Tuning a minibinder against the sigma factor SigM

The target is the RNA polymerase sigma factor SigM from Bacteroidota, possibly one domain of it: MNSTYKSDQFLAVVQANKGIIYKVANSYCKDAEDRKDLVQEIIVQLWKSFDNYNERFAYSTWIYKIALNVSISSFRRESRRKEVNGPITDSILFFEDQSEDGREEEISLLQKFIQELRELERALMLLYLDEKSYKEIAEIVGISETNVATKISRIKKILKQKFEQYNRG

The starting design is an 87-residue minibinder: MSKEEYKKAVLEYLPIIVEAARKGNFDEKVLEIFSSLIELIEEYGNEKDKSYADMLRDVYEKVKSGNYSKSAYDLIVLISNMIKRDL

In silico complex, binder last:
């Protein structure tokens, strides 16, 4: 007698979409060990919700939704725990002066600007750069398609201005 | 059961289950150890640990029915690593 086990289906889905899990976790958690814990939490939440997966949505959409919700919640907890005015390490400021001329510098700068976005806007840009449609983004984030379009347009304008100011300076 | 007794028991049982999965050989004694591990986690684990137990129980039923596969081994290893990180 052959039967379909949840664990077999789950593993297949997670393996096929693990890139999404790591991409999202990487965006919201910089510490490597904490990021492993975040990935683990995402996998647990995916398991808990797997029986309720709505086949109206693609697995990738479902995984994005859970990964983003878990990662943003974790990000908010960590931000509240860390003091903004913690001890200032010595007066020696460490600047990232590893910028190489050309394309690599522009990619690093884009990533920096995206990391400066609030957690919701960062999610919008992650999904947009991963070529999700505005309808898909709206479903994942839980806002209207019109709101998605407006917010993304505003973020793109801000990023363009930051790039132009940096290059002119 | 103390937290240290719990950790010791889990760390004793996990390698046995992983090795059985690697060999694809779950005899009655190993299945009893597998079931005991799941029950231990269910009784003394926190909410996250209970999710691991739920995953292990699904795999346990698959293995108990004689339905061995590479996916069962991969999942047991994944869960084992997650449990160890949380101990």
């Amino acid at each position: 007698m052959n039967s379909t086990y949840k664990s077999d289906q789950f593993l297949a889905v997670v393996q096929a979409n693990k890139g999404i899990i790591y991409k999202v976790a990487n965006s919201y958690c910089k510490d490597a060990e904490d990021r492993k814990d975040l990935v683990q939490e995402i996998i647990v939440q995916l398991w808990k919700s797997f029986d309720n997966y709505n086949e109206r949505f693609a697995y990738s959409t479902w995984i994005y939704k859970i990964a983003l919700n878990v990662s943003i919640s974790s990000f908010r907890r960590e931000s509240r725990r860390k003091e903004v005015n913690g001890p200032i390490t010595d007066s020696i400021l460490f600047f990232e002066d590893q910028s190489e001329d050309g394309r690599e510098e522009e990619i690093s700068l884009l990533q920096k600007f995206i990391q400066e976005l609030r957690e919701l806007e960062r999610a919008l840009m992650l999904l947009y750069l991963d070529e999700k449609s505005y309808k898909e983004i709206a479903e994942i984030v839980g806002i209207s398609e019109t709101n998605v379009a407006t917010k993304i347009s505003r973020i793109k304008k801000i990023l363009k201005q930051k790039f132009e100011q940096y290059n002119r300076g | 059961m103390s937290k240290e007794e719990y950790k010791k028991a889990v760390l004793e049982y996990l390698p046995i289950i992983v090795e059985a999965a690697r060999k694809g050989n779950f005899d009655e004694k190993v299945l009893e150890i597998f079931s005991s591990l799941i029950e231990l986690i269910e009784e003394y684990g926190n909410e996250k640990d209970k999710s691991y137990a739920d995953m292990l129980r699904d795999v346990y039923e698959k293995v108990k029915s004689g339905n061995y596969s590479k996916s069962a081994y991969d999942l047991i290893v994944l869960i084992s690593n997650m449990i160890k990180r949380d101990l």

The site spans two helical stretches of the target, K6 to L11 and E33 to K48, plus Y5 in a loop. The binder meets it with helices 3 and 4. All structures here are computed, and every verdict on binding is a prediction drawn from the modeled interface, with nothing measured.

Each variant is compared with the parent, the best design so far. Swaps always refer to binder residues.

Problem: What does D54S do in helix 3?

Solution: It is predicted to weaken binding sharply. The parent's D54 hydrogen-bonds to target W47, while the serine variant cannot be placed on the target with confidence. Serine may be too short to reach the tryptophan's ring NH.

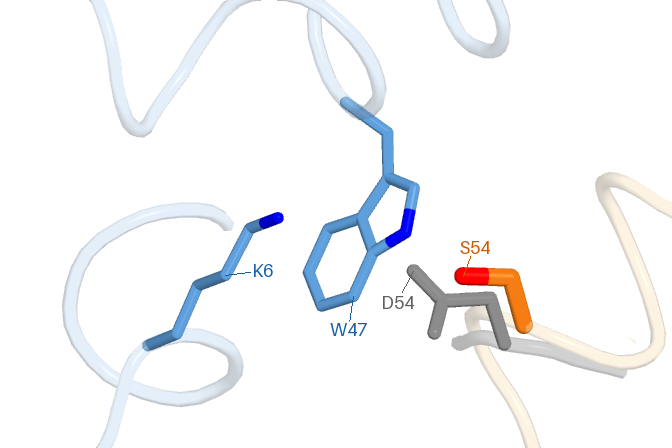
D54S near target K6 and W47, with the old side chain gray, the new one orange and target residues blue. Only one of the repeated predictions is pictured each time, with dashes for its possible hydrogen bonds; the text goes by what most predictions agree on, which may be fewer bonds.

Problem: How does L75F fare in helix 4?

Solution: Predicted binding strengthens. Leucine rests against target S7, while phenylalanine also reaches F10, L11 and W47. The larger ring probably fills a hydrophobic hollow that leucine leaves partly empty. F75 is carried forward.

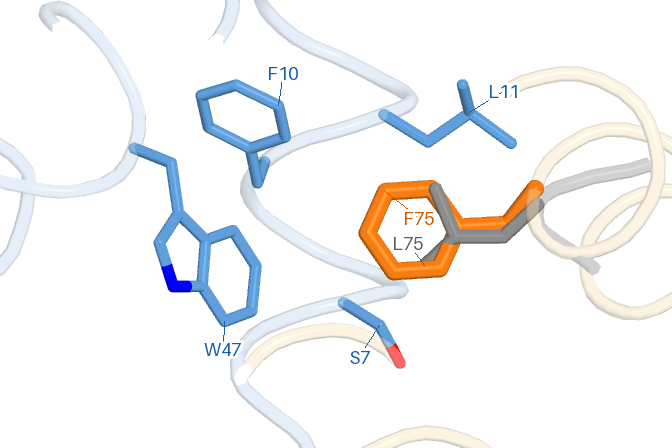
L75F with target S7, F10, L11 and W47.

Problem: What happens when M55W, R85Y and D86E come together?

Solution: The trio is predicted to weaken binding. In the parent, M55 lies against target W47, R85 forms salt bridges with target E33 and D37, and D86 hydrogen-bonds to target Q40. The variant docks differently: W55 sits among target L120, E121, L124, I143 and K151, Y85 meets target R76, and E86 has no lasting partner. Tryptophan may be too bulky for the original site, but no swap can be singled out.

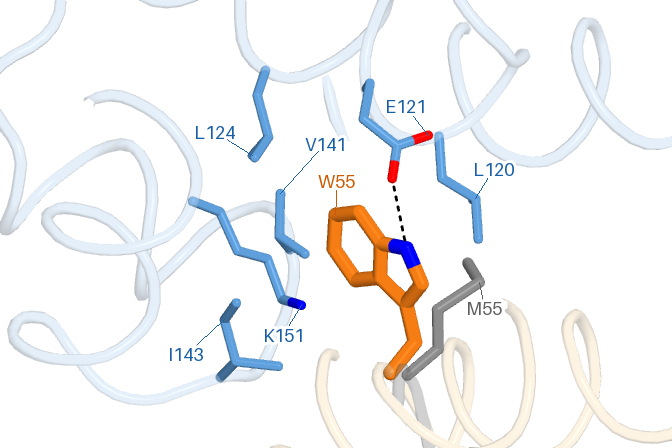
M55W with target L120, E121, L124, V141, I143 and K151, the parent overlaid on the variant's pose.

Problem: What about R85I, near the end of helix 4?

Solution: Expect much weaker binding. Arginine pairs with target E33 and D37 and lies along K36, despite their like charges. Isoleucine touches only target Q40, and binder D86 loses its hydrogen bond to that residue. A short, branched side chain seems unable to span this patch.

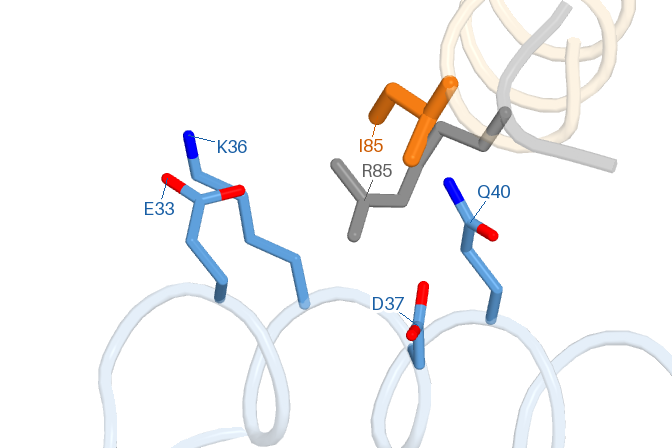
R85I with target E33, K36, D37 and Q40.

Problem: What comes of pairing F75L with R85Q?

Solution: Predicted binding drops steeply. Leucine keeps target S7 and L11 but gives up F10 and W47. Glutamine replaces the salt bridges with hydrogen bonds to target D37 and Q40, while binder Y52 and D86 lose theirs to Q40. Undoing L75F probably costs something, and glutamine's share is unclear.

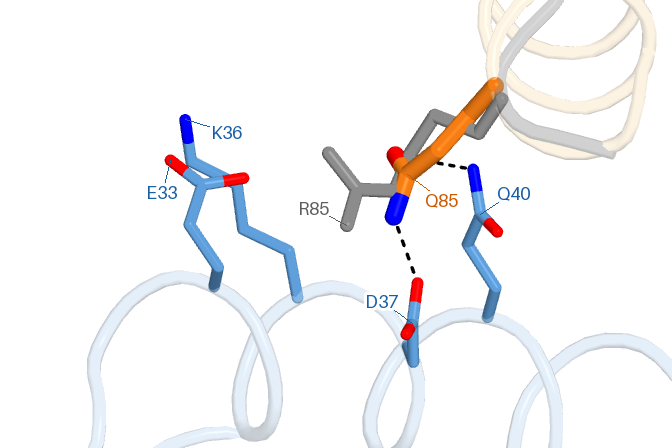
R85Q with target E33, K36, D37 and Q40.

Problem: And S65A with R85F?

Solution: This pair is predicted to weaken binding. Alanine cannot make serine's hydrogen bond to target Y5 and only grazes it. F85 trades salt bridges for contact with target K36, D37 and Q40. Binder K48 now pairs with target D37, and binder N67 hydrogen-bonds to target Y5, but these gains apparently fall short. Either swap could be responsible.

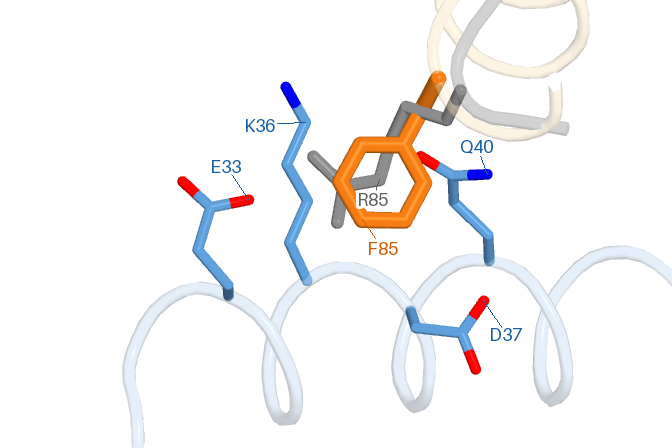
R85F with target E33, K36, D37 and Q40.

Problem: What is the effect of D54M with D58Y, both in helix 3?

Solution: The model predicts far weaker binding and settles on no reliable arrangement. In the parent, D54 hydrogen-bonds to target W47, and D58 to the side chain and backbone of target S7. Larger, uncharged replacements plausibly disrupt this close polar fit.

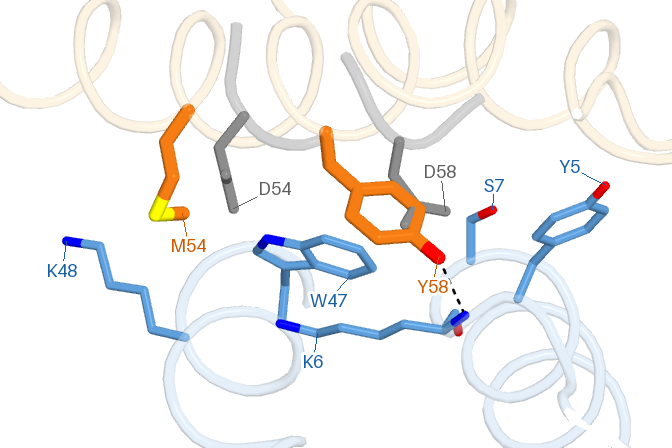
D58Y and D54M with target Y5, K6, S7, W47 and K48.

Problem: What does a charge reversal, R85E, do?

Solution: It is predicted to weaken binding. Glutamate touches target Q40 but puts a negative charge beside E33 and D37, arginine's former partners, so repulsion is a likely contributor. Binder Y52 and D86 also lose their hydrogen bonds to target Q40.

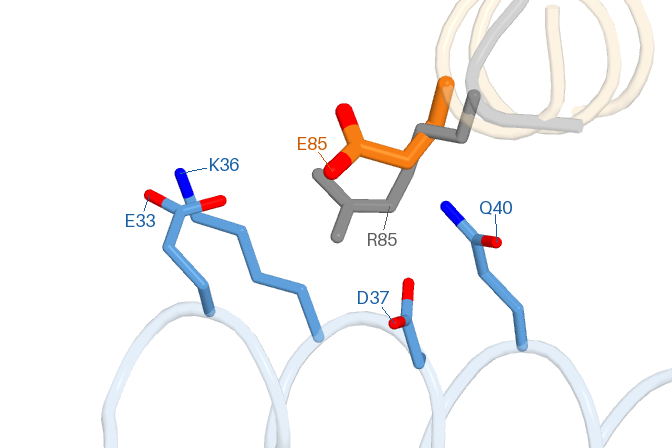
R85E with target E33, K36, D37 and Q40.

Problem: How does the smaller R85S compare?

Solution: Computed binding is weaker. Serine hydrogen-bonds to target Q40, while binder D86 stops doing so. It appears too short to cover target E33, K36 and D37 as arginine does.

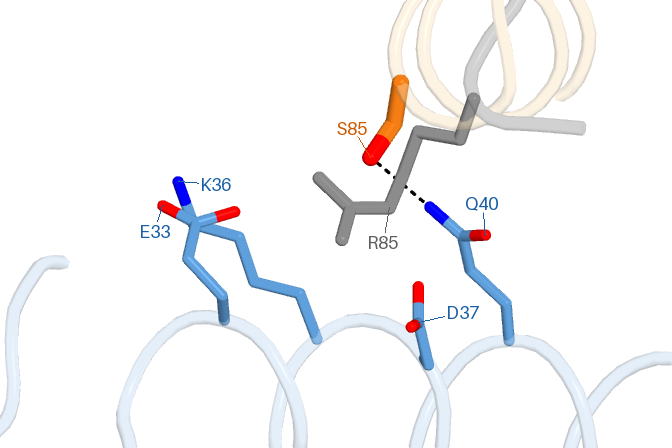
R85S with target E33, K36, D37 and Q40.

Problem: Next door, what does D86N do?

Solution: Predicted binding is essentially unchanged, and the parent stays. Aspartate's hydrogen bond to target Q40 disappears, and asparagine finds no regular partner. That bond seems to be worth little, so its loss alone is unlikely to explain the results at position 85.

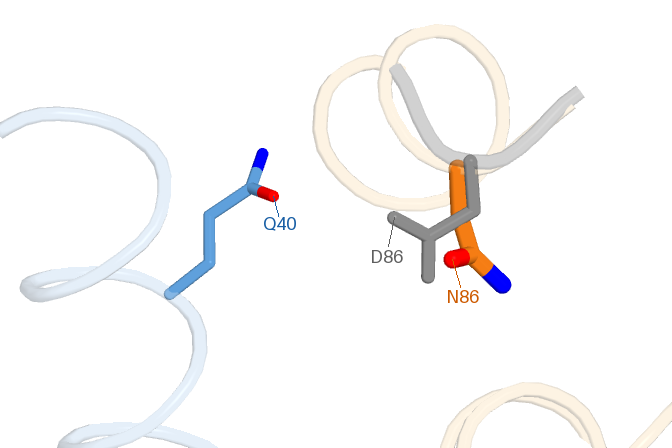
D86N with target Q40.

Problem: What follows from D58I?

Solution: It is predicted to weaken binding severely. D58 nestles against target K6, S7 and W47, hydrogen-bonding to S7, whereas the isoleucine variant yields no trustworthy complex. Isoleucine's side chain cannot accept hydrogen bonds, and its branching may fit poorly here.

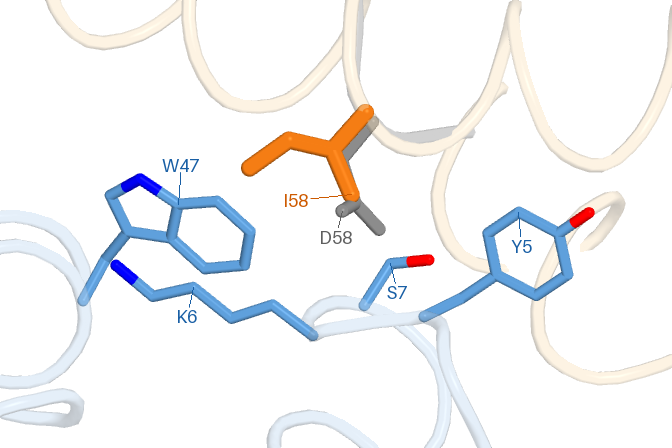
D58I with target Y5, K6, S7 and W47, the variant overlaid on the parent's pose.

Problem: Where does R85M land?

Solution: Below the parent in predicted binding. Methionine lies against target K36 and Q40 but makes none of arginine's links to E33 and D37. Its flexible, nonpolar chain apparently offers too little in exchange.

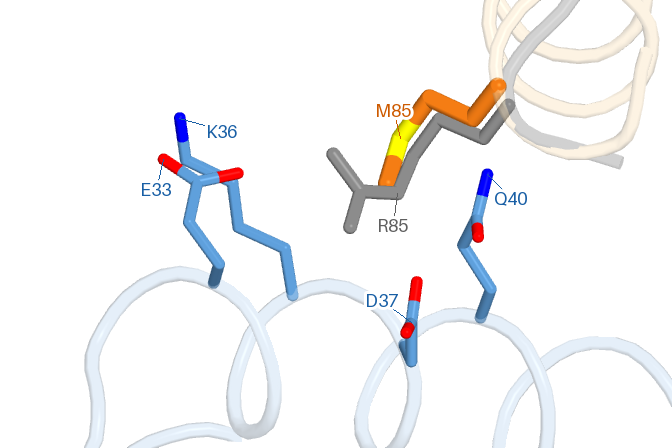
R85M with target E33, K36, D37 and Q40.

Problem: What about D74Y in helix 4?

Solution: The prediction is much weaker binding. Both aspartate and tyrosine merely brush target L11, so the contacts do not explain the loss.

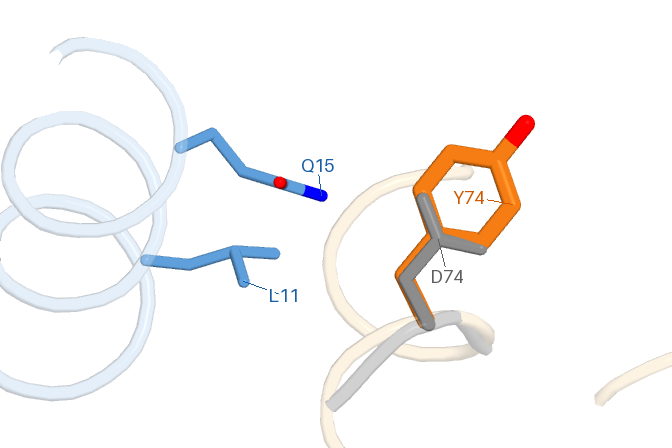
D74Y with target L11 and Q15.

Problem: How do Y6F in helix 1 and K48R in helix 3 fare together?

Solution: They are predicted to strengthen binding. Binder position 6 stays clear of the target either way. The parent's K48 has no lasting contact, while R48 comes lightly against target D37, Q40, E41 and V44. Arginine's reach toward the acidic residues may help, but the contacts are faint and neither swap is tested alone. Both join the parent.

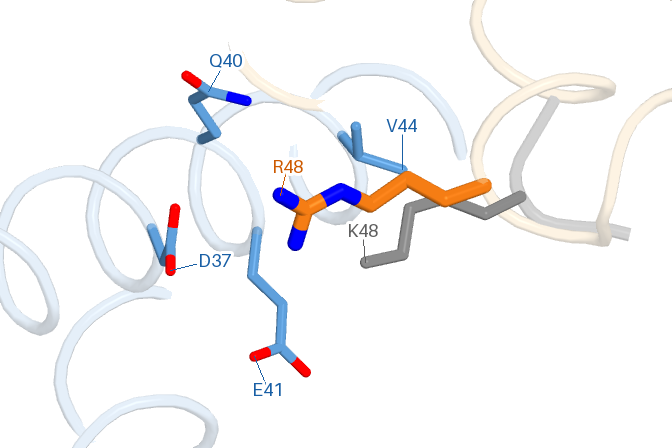
K48R with target D37, Q40, E41 and V44.

Problem: What does R85F do on this parent?

Solution: It is predicted to strengthen binding. Arginine's salt bridges go, and the ring lies across target E33, K36, D37 and Q40. Binder R48 now forms salt bridges with target D37 and E41, and binder S51 meets target V44. Plausibly R48 takes over the charge pairing while the ring covers a broad surface and removes a positive charge beside target K36.

The earlier R85F variant had A65, K48 and Y6, so the contrast could reflect any of those differences. F85 is kept.

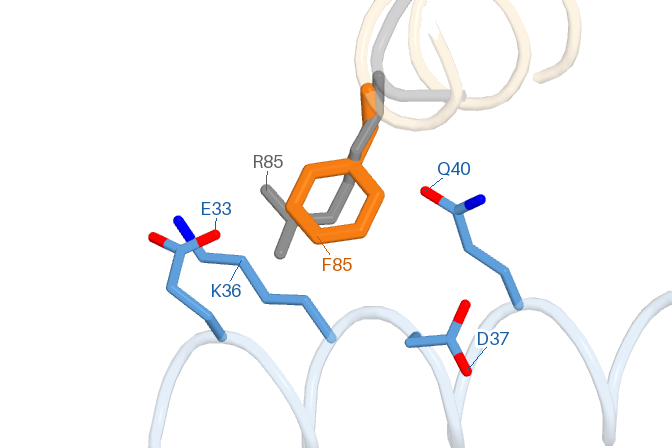
R85F with target E33, K36, D37 and Q40.

Problem: What results from E47D, S51T and I79V together?

Solution: Predicted binding improves. Binder positions 47 and 79 make no sustained target contact before or after. S51 touches target V44, while T51 also reaches target W47 and K48. Binder D58 gains a hydrogen bond to the backbone of target K6, and binder F75 loses touch with target F10. Threonine's extra methyl group may tighten the fit, though the credit cannot be divided. All three swaps go forward.

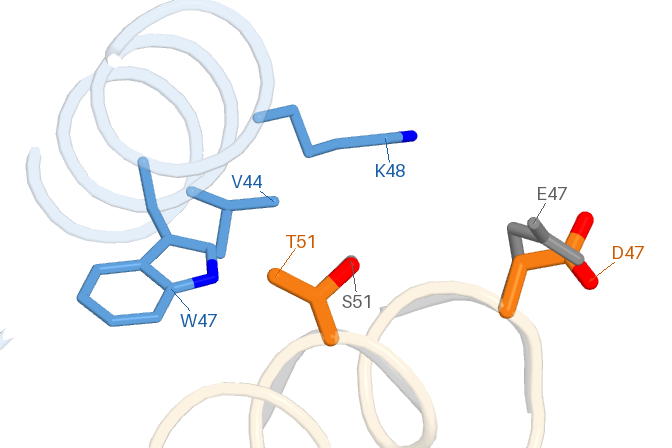
S51T and E47D with target V44, W47 and K48.

Problem: How does D58L perform?

Solution: It is predicted to weaken binding. Leucine still touches target K6 and W47 but loses aspartate's hydrogen bonds to S7 and the K6 backbone. Binder K62 also fits less closely against target D8. As with isoleucine, nonpolar contact seems a poor substitute for those bonds.

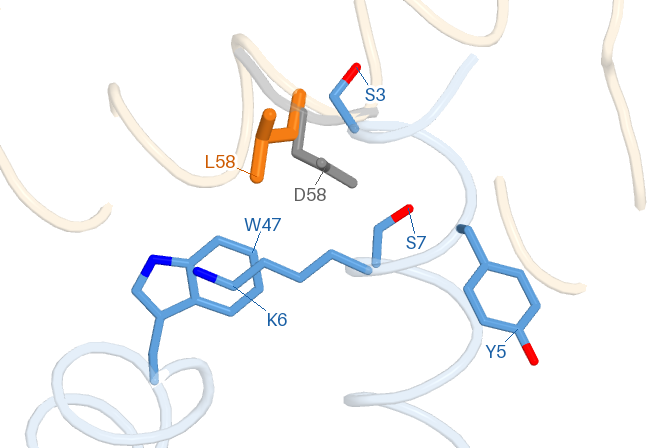
D58L with target S3, Y5, K6, S7 and W47.

Problem: What does R48Y do?

Solution: Modeled binding weakens. Tyrosine keeps contact with target V44 and hydrogen-bonds to E41, but arginine's salt bridges to D37 and E41 are gone. This acidic patch appears to prefer a positive partner.

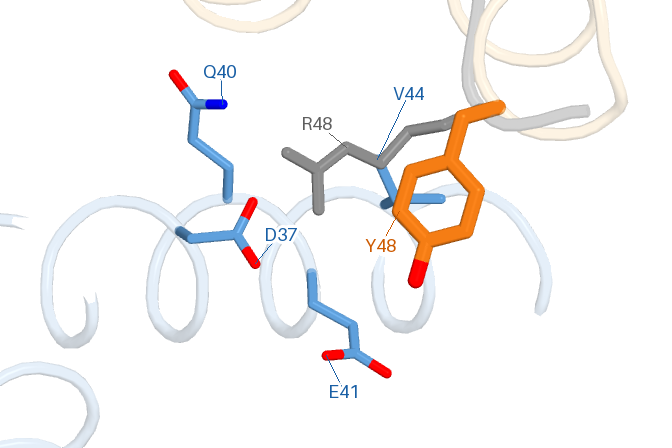
R48Y with target D37, Q40, E41 and V44.

The best design overall carries Y6F, E47D, K48R, S51T, L75F, I79V and R85F. It has a confidently modeled interface and is predicted to bind far more strongly than the start.

Its sequence is: MSKEEFKKAVLEYLPIIVEAARKGNFDEKVLEIFSSLIELIEEYGNDRDKTYADMLRDVYEKVKSGNYSKSAYDFIVLVSNMIKFDL

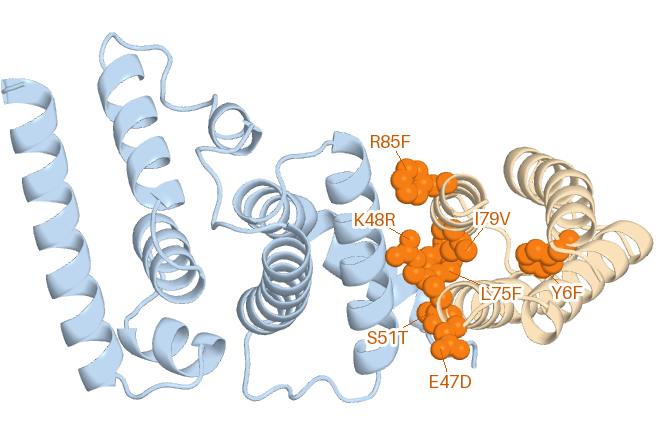
The final complex, with the target pale blue, the binder pale orange and side chains that differ from the start as orange spheres.

So what does this target want? The predictions favor a snug fit around target W47, with phenylalanine at binder position 75 beside M55 and T51. They also favor aspartates at binder positions 54 and 58, which hydrogen-bond to target W47 and to the K6 and S7 segment. Every variant that replaces either one is predicted to bind more weakly.

Along the target's acidic stretch, the predictions favor arginine at binder position 48, facing D37 and E41. With R48 and S65 present, position 85 does best with phenylalanine lying across target K36, D37 and Q40. On the earlier parent, arginine there outperforms isoleucine, glutamate, serine and methionine.

Binder Y52 and M82 hold target Q40, binder K62 and S71 meet target D8, and binder S65 bonds to target Y5, though none is tested alone. The hydrogen bond from binder D86 looks dispensable. The predictions argue against shortening D54, making position 58 hydrophobic, placing an acid at 85, or putting tyrosine at 48 or 74.